Engineer: The target is a YbjN domain-containing protein from Archaea, possibly just one domain of it. Its sequence: MSEKSGCMVKERIAFYLKLMNLNFEWSDEHNAFLVPYEISGHRHIVIISWSDTWIVIRTGILMKDEIPQGYREELYKKLLQANHDYYEFAYDMDAEGNIGFSEDIFVPALTFDVFWEEFNVIPIAVKYFWERIIPSLGEAKAPTKTDWIYI

The starting design is a 65-residue minibinder: GITVYDYYDEETGKFYIDVRIDDDDDDEPQYYRFVLDPDSDEQYVYLLDEDGEVLEKIPLSDILQ

Predicted complex (target, then binder):
């Protein structure tokens, strides 16, 4: 049951994205779907990839060098507190210090309803980042974001 | 709204995604069945009537691009 429930992941995700009326592209380079999103005036790219066990839905928010100078420690604390305070929030950081957000789906549990729920946390968390977390950093200037793919 | 039901059918060996699309205004619901066959290179979506009879068979490639 579970092994067969997890088959055809690429085709199923493509169909789910179509049902959600989302624009998306397949990336041969990343072996993943790319879903552009604009949230709070900022362009983000959601990347969706998977192994045999886990589907990962992920977006980059700010590169390390884009974080307001002098506010990194305060920002990190607020991100950790947000992860504690809100169900399903999962801000994270890669090895280079770049900030993103990630959600996972256990492949055998994949359905449209599960995918829809996990995907839609992304825009909520990114909106919270820009509209609540960033303004709370005292007198920090609003950061300028570039487009990038968060692996 | 949209209602989606995903399931694997052990008798056919295929995965199914049944979709019902409703408008708020008394329009007739639309029914689709996405059929995924792990043993086939081609996958199809079926447009159905309310009785489950196939009105149209559409290759998945036509739907995705």
């Amino acid at each position: 049951m579970s092994e067969k429930s997890g088959c055809m992941v690429k085709e199923r995700i493509a169909f789910y994205l179509k049902l959600m009326n989302l624009n998306f592209e397949w990336s041969d380079e990343h072996n993943a779907f790319l879903v552009p999103y604009e949230i709070s005036g900022h362009r983000h790219i959601v990347i969706i990839s998977w192994s045999d066990t886990w589907i990962v839905i992920r977006t980059g928010i700010l590169m390390k060098d884009e974080i307001p100078q002098g506010y990194r420690e305060e920002l990190y604390k607020k991100l950790l507190q947000a992860n504690h305070d809100y169900y399903e929030f999962a801000y994270d950081m890669d090895a280079e210090g770049n900030i993103g957000f990630s959600e996972d789906i256990f492949v055998p549990a994949l359905t449209f309803d599960v995918f829809w729920e996990e995907f839609n946390v992304i825009p909520i968390a990114v909106k919270y980042f820009w509209e609540r977390i960033i303004p709370s950093l005292g007198e920090a200037k609003a950061p300028t974001k570039t487009d990038w793919i968060y692996i | 709204g949209i209602t989606v039901y995903d399931y694997y059918d052990e008798e056919t060996g295929k995965f199914y995604i049944d979709v019902r699309i409703d408008d708020d205004d008394d329009d007739e619901p639309q029914y689709y069945r996405f059929v995924l066959d792990p043993d086939s290179d081609e996958q199809y979506v079926y447009l159905l009537d309310e009785d489950g009879e196939v009105l149209e068979k559409i290759p998945l490639s036509d739907i995705l691009q």

Where does it sit?

Analyst: On a mostly helical patch that includes the target's Met8, Glu11, Arg12, Phe15, Tyr16 and Leu19, beside loop residues Thr111 and Phe112. All structures and effects on binding here are computed by a model, not measured.

Engineer: One design combines D6V, D37W and V45I. The binder's Asp6, on strand 1, hydrogen-bonds to the target's Tyr16 and Phe112 backbone and rests against Thr111. Its Asp37 and Val45 only graze the target's Met8 and Phe15, respectively. Is predicted binding left intact?

Analyst: No, it is severely impaired, and no reliable pose emerges. Valine's side chain cannot make those hydrogen bonds, but any of the three edits could be responsible.

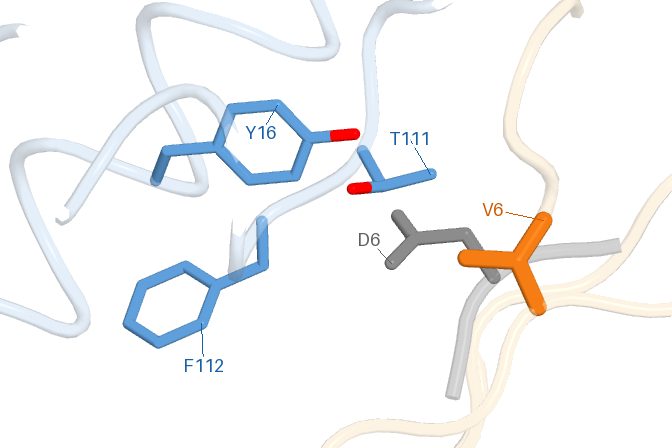
D6V laid onto the earlier pose near target Tyr16, Thr111 and Phe112, with the old side chain gray, the new one orange and target residues blue. The close-ups each come from a single predicted structure, whose polar contacts are dashed; the discussion ignores those that don't recur across predictions.

Engineer: Is D6S alone, at that same hydrogen-bonding position, likely to hurt?

Analyst: Yes, badly, in the prediction. Again the binder finds no convincing placement. Serine is polar, but probably too short to stand in for the carboxylate.

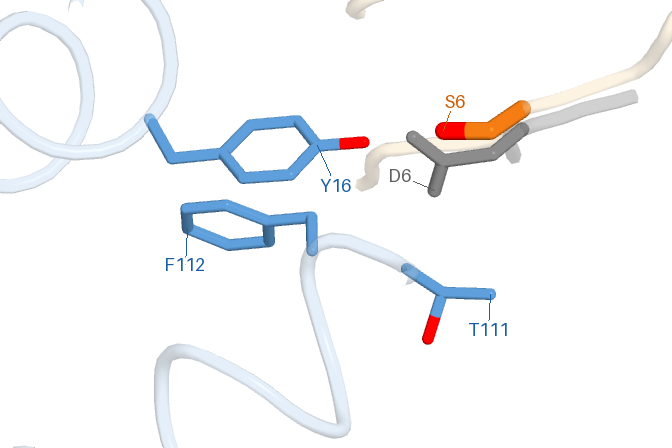
D6S with target Tyr16, Thr111 and Phe112.

Engineer: Ile63, on the binder's helix, just brushes the target's Lys18. Which way does binding move with I63F?

Analyst: Sharply upward, the model predicts, so this becomes the reference, the best design so far. The new ring lies against the target's Phe15 and Lys18, plausibly covering nonpolar surface that isoleucine hardly reaches. The binder's Phe34 and Val45 also settle against the target's Glu11 and Phe15, respectively.

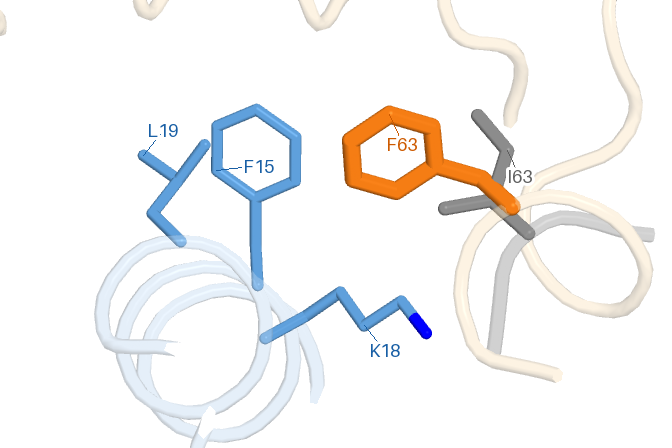
I63F with target Phe15, Lys18 and Leu19.

Engineer: Would D6F, replacing the aspartate bonded to the target's Tyr16 and Phe112, outcompete this reference?

Analyst: No, it is expected to lose by a wide margin and has no dependable pose. Despite the aromatic neighbors, a ring apparently cannot replace those hydrogen bonds.

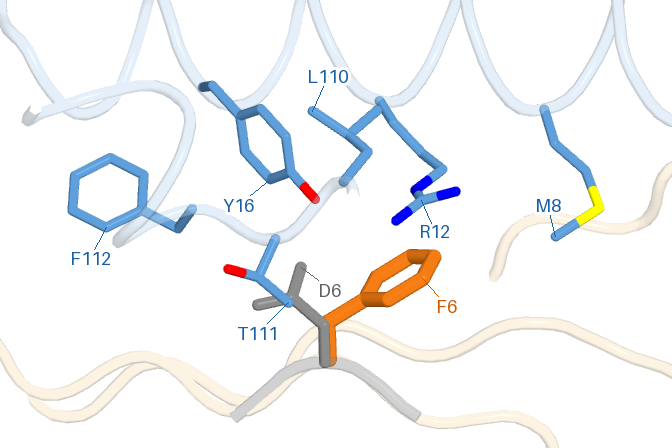
D6F laid onto the earlier pose, near target Arg12, Tyr16, Thr111 and Phe112.

Engineer: Take V4T, I17F and L36M, all on binder strands. Val4 touches the target's Phe112, Ile17 its Phe15 and Tyr16, and Leu36 its Met8, Glu11 and Arg12. Is this a gain in affinity?

Analyst: No, predicted affinity falls steeply. Threonine keeps Phe112, methionine loses Glu11, and phenylalanine adds Leu19 and Phe112. Crowding is possible, though no edit can be singled out.

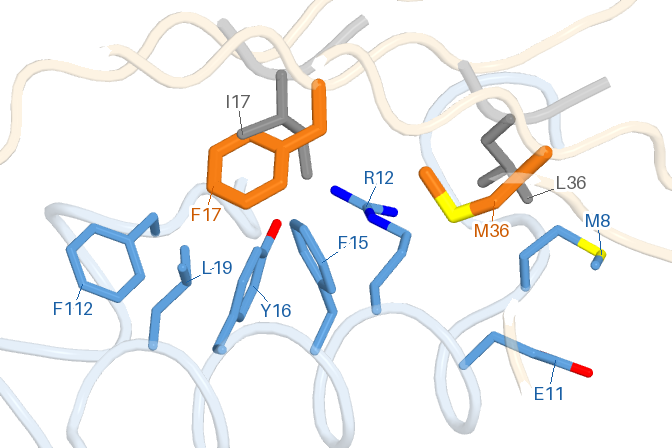
I17F and L36M with target Met8, Glu11, Arg12, Phe15, Tyr16, Leu19 and Phe112.

Engineer: The binder's own Phe15, on strand 2, lies against the target's Met8 and Arg12. Does F15L leave binding intact?

Analyst: No, predicted binding weakens. Leucine keeps Arg12 but loses Met8, and a new salt bridge from the binder's Asp6 to Arg12 does not compensate. A flat ring probably suits the arginine better.

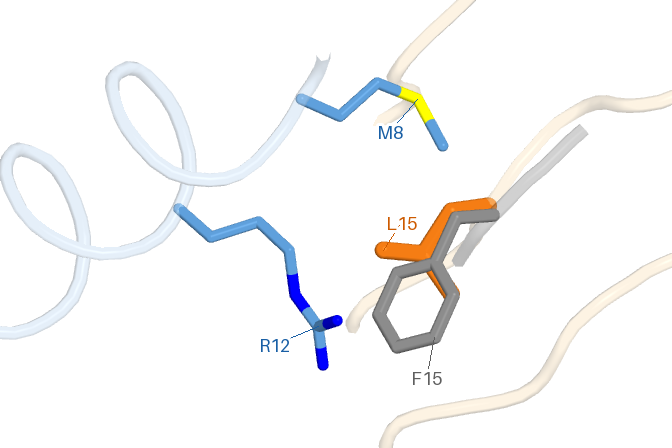
F15L with target Met8 and Arg12.

Engineer: Consider D6E, L60A and L64A. Asp6 has its usual hydrogen bonds. On the binder's helix, Leu60 meets the target's Glu11, and Leu64 its Ala14 and Lys18. Are these edits likely to hurt?

Analyst: No, the modelled interaction stays about the same, and the reference stands. Glutamate preserves both hydrogen bonds, which suggests the carboxylate is what matters. Ala60 makes a backbone hydrogen bond to the target's Lys18, which Ala64 only skims. Gains and losses may cancel.

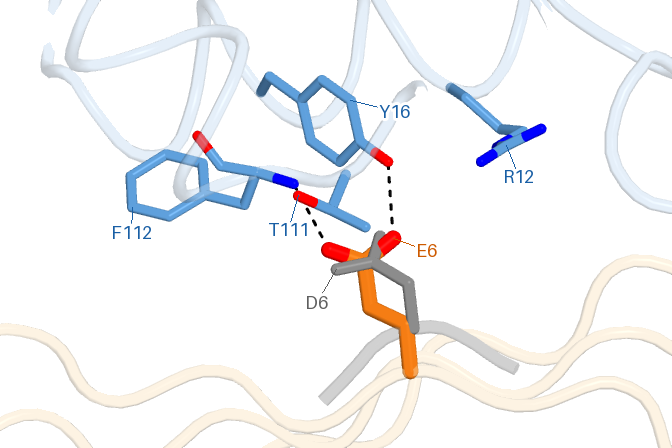
D6E with target Arg12, Tyr16, Thr111 and Phe112.

Engineer: The binder's Val4 rests on the target's Phe112. Where does V4L take binding?

Analyst: Far downward, by prediction. Leucine keeps Phe112 and also reaches the target's Tyr16 and Leu19, so the contacts do not explain the drop. Perhaps the longer side chain disturbs the fit.

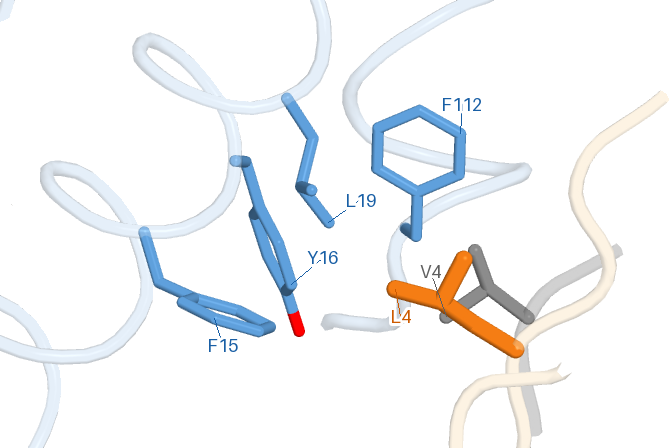
V4L with target Phe15, Tyr16, Leu19 and Phe112.

Engineer: Phe34, on the binder's strand 3, touches the target's Glu11 and Phe15. Would F34L outcompete the reference?

Analyst: Yes, it is predicted to, and it becomes the new reference. Leucine keeps Phe15 and gives up Glu11. A smaller nonpolar side chain may fit more comfortably there than a ring beside a carboxylate.

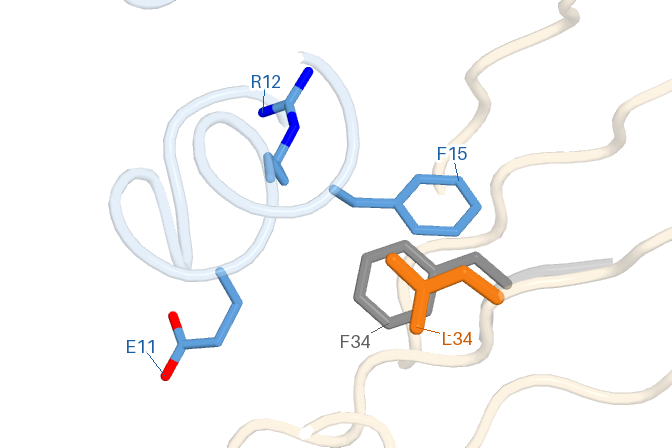
F34L with target Glu11, Arg12 and Phe15.

Engineer: The binder's Thr12 sits in a loop with no lasting target contact. Does T12E gain affinity?

Analyst: No, computed affinity is essentially unchanged, so the edit is not kept. Glutamate also stays clear of the target, presumably leaving its charge in solvent.

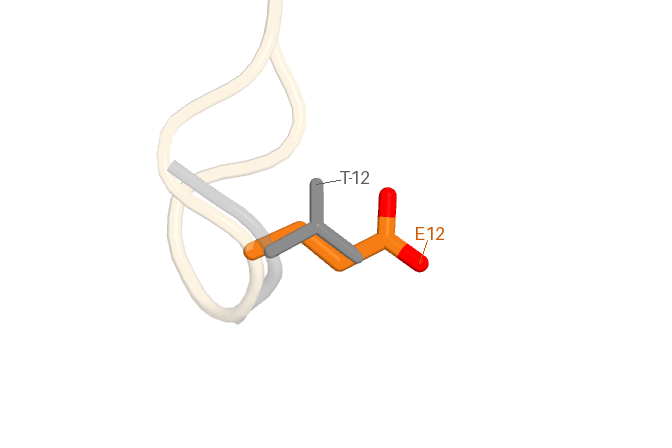
T12E, with no target residue close enough to draw.

Engineer: Now F15H, I17M and L60Q. The binder's Phe15 touches the target's Arg12, Ile17 its Phe15 and Tyr16, and Leu60 its Glu11. Does binding survive intact?

Analyst: No, it is predicted to suffer greatly. Histidine hydrogen-bonds to Arg12, methionine adds a contact with it, and glutamine bonds to the Glu11 backbone. The new polar groups may not repay the cost of shedding water, but the edits cannot be separated.

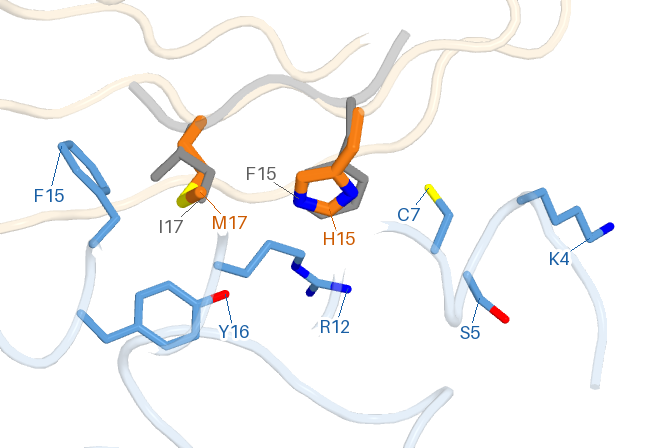
I17M and F15H with target Arg12, Phe15 and Tyr16 among the nearby residues.

Engineer: What about I17V, Q30T and E53N? The binder's Ile17 lies on the target's Phe15 and Tyr16, while its Gln30, on strand 3, and Glu53, in a loop, make no regular contact. Are they likely to hurt?

Analyst: No, they are expected to help, and all three enter the reference. Valine keeps both partners, and the other two remain off the interface. An easier fit or the loss of a negative charge could contribute, but the contacts do not settle it.

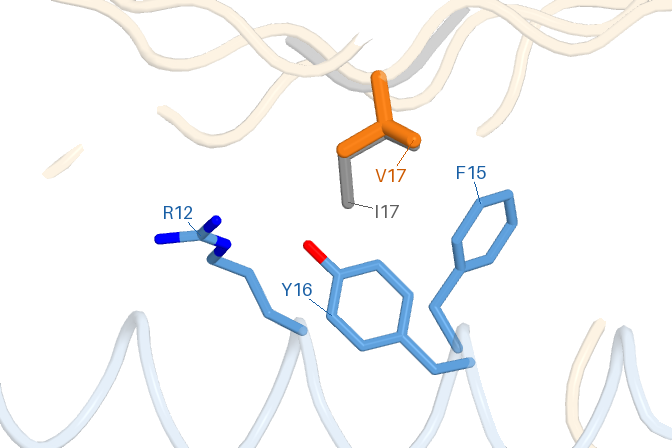
I17V with target Arg12, Phe15 and Tyr16.

Engineer: The binder's Asp39 is a loop residue without a consistent target partner. Which direction does binding move with D39Y?

Analyst: Nowhere; the prediction stays about flat, and the reference holds. Tyrosine finds no stable partner either, so its ring probably buries little.

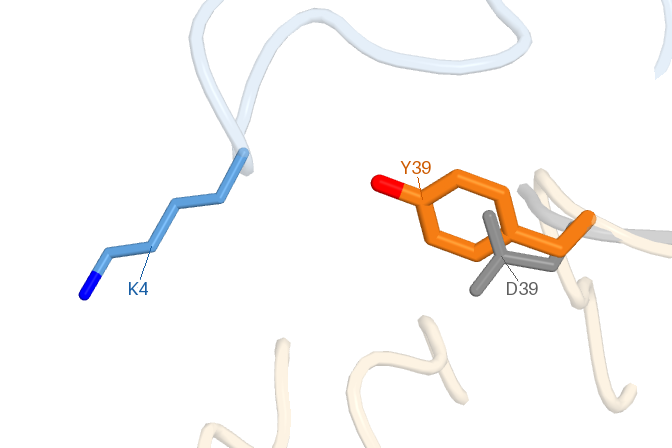
D39Y with target Lys4.

Engineer: Would D6Y beat the reference? Here the binder's Asp6 still bonds to the target's Tyr16 and Phe112 backbone.

Analyst: No, it is predicted to lose. A pose does form, but tyrosine leans on the target's Arg12 and makes neither hydrogen bond. The binder's Phe15 leaves Arg12 for the target's Lys4 and Cys7, so the edit seems to upset its neighbor too.

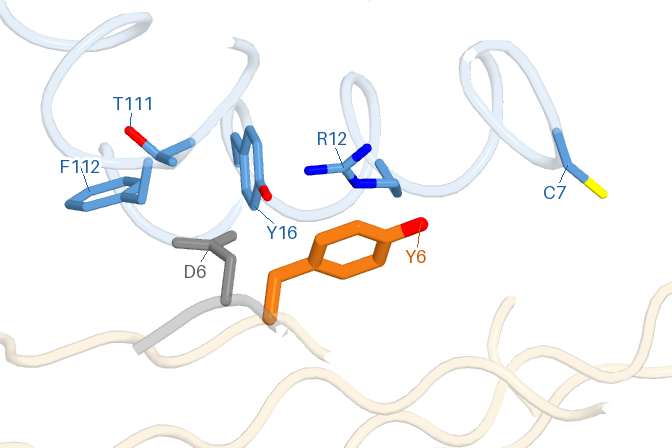
D6Y with target Cys7, Arg12, Tyr16, Thr111 and Phe112.

Engineer: The binder's Leu34 contacts the target's Phe15. Is the reversal L34F a gain in affinity?

Analyst: No, modelled affinity drops heavily. The ring keeps Phe15 and touches the target's Glu11 again. This supports the idea that leucine fits better, now in a background with Val17.

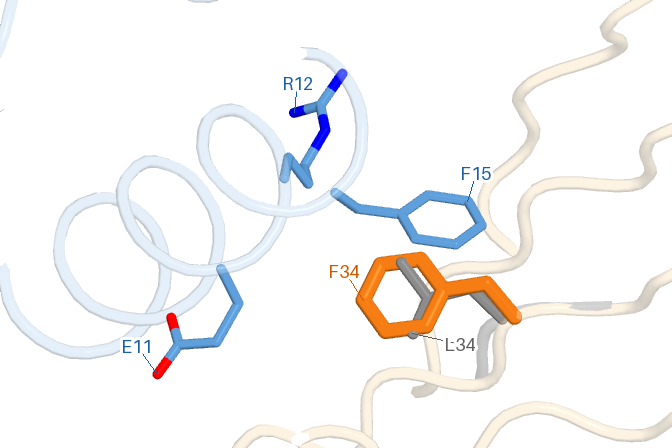
L34F with target Glu11, Arg12 and Phe15.

Engineer: Suppose L34F comes with L36N and V45A. The binder's Leu34 and Val45 both touch the target's Phe15, and Leu36 covers its Met8, Glu11 and Arg12. Is binding left intact?

Analyst: No, the model predicts a large loss, with a shifted pose. The new phenylalanine meets the target's Phe15 and Leu19, asparagine trades leucine's partners for Phe15, and alanine loses contact. Thinner nonpolar packing may let the binder slide, though L34F alone is already costly.

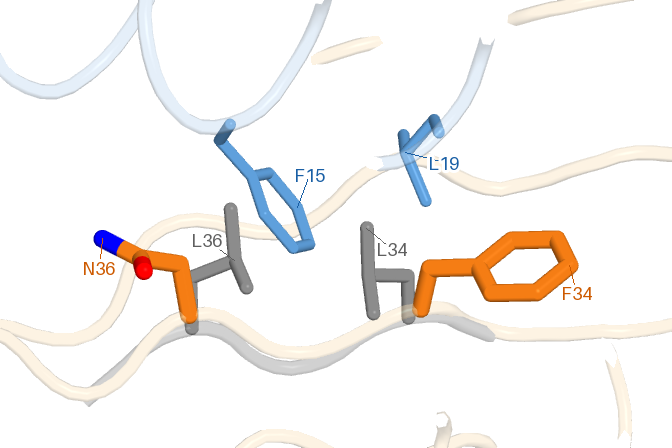
L36N and L34F near target Phe15 and Leu19, with the old binder laid onto the new pose.

Engineer: Another design has D6L, P38E and F63Q. The binder's Asp6 holds its hydrogen bonds, loop residue Pro38 grazes the target's Met8, and Phe63 covers its Phe15 and Lys18. Is this likely to hurt?

Analyst: Yes, severely, according to the prediction, which yields no trustworthy pose. Losing both the carboxylate and the ring is a plausible cause, though their shares are unknown.

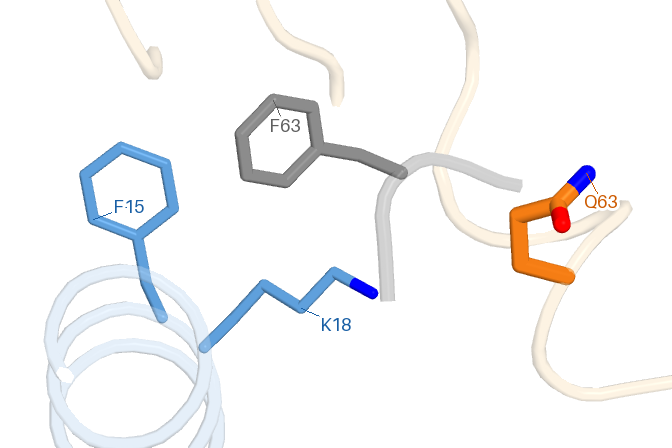
F63Q laid onto the earlier pose, near target Phe15 and Lys18.

Engineer: And V4F, L34F and L64F? The binder's Val4 touches the target's Phe112, Leu34 its Phe15, and Leu64 its Ala14 and Lys18. Which way does binding go?

Analyst: Steeply downward in the model, and the pose moves. On the target, the ring at 4 adds Asp113, the one at 34 adds Leu19, and the one at 64 swaps Ala14 for Leu19 and Asn21. The binder's Val19 loses its contacts. The combined bulk may displace the binder, but only L34F has a result on its own.

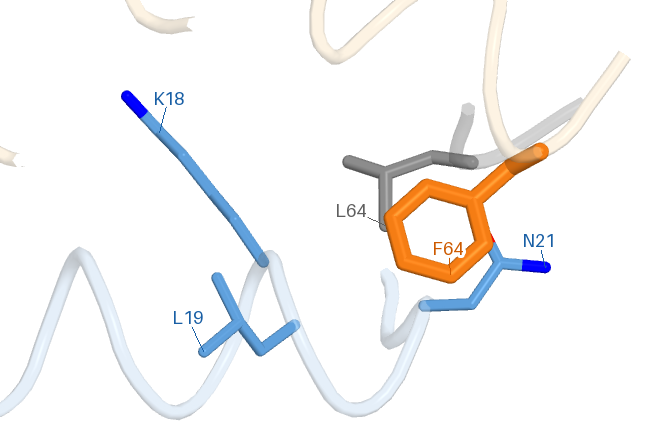
L64F near target Lys18, Leu19 and Asn21, with the old binder laid onto the new pose.

Engineer: Which design is best overall?

Analyst: The one carrying I63F, F34L, I17V, Q30T and E53N. It has a confidently modelled interface and is predicted to bind far better than the start. Its sequence: GITVYDYYDEETGKFYVDVRIDDDDDDEPTYYRLVLDPDSDEQYVYLLDEDGNVLEKIPLSDFLQ

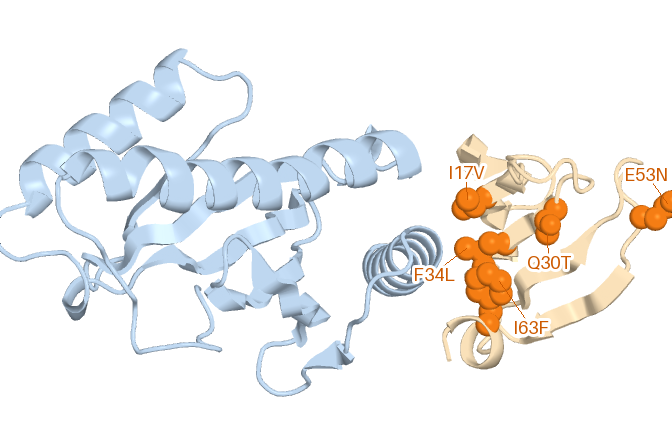
The final complex, with the target pale blue, the binder pale orange and side chains that differ from the start as orange spheres.

Engineer: So what does this target want from a binder?

Analyst: The predictions favor a carboxylate at binder position 6, hydrogen-bonded to the target's Tyr16 and Phe112 backbone. Aspartate serves, and glutamate appears tolerated. They favor phenylalanine at 63, over the target's Phe15 and Lys18, and at 15, against its Arg12.

Elsewhere they favor modest aliphatic side chains. The binder's Val17, Val19, Leu34 and Val45 surround the target's Phe15, its Val4 meets Phe112, and its Leu36 covers Met8, Glu11 and Arg12. The evidence for 17, 36 and 45 comes only from combined edits, and 19 is never varied. The binder's Leu60 and Leu64 look more negotiable, and the loop edits at 12 and 39 matter little.

The predictions argue against removing the carboxylate at 6, giving up either ring, or adding bulk at 4 or 34. On this surface, touching more of the target often goes with weaker predicted binding.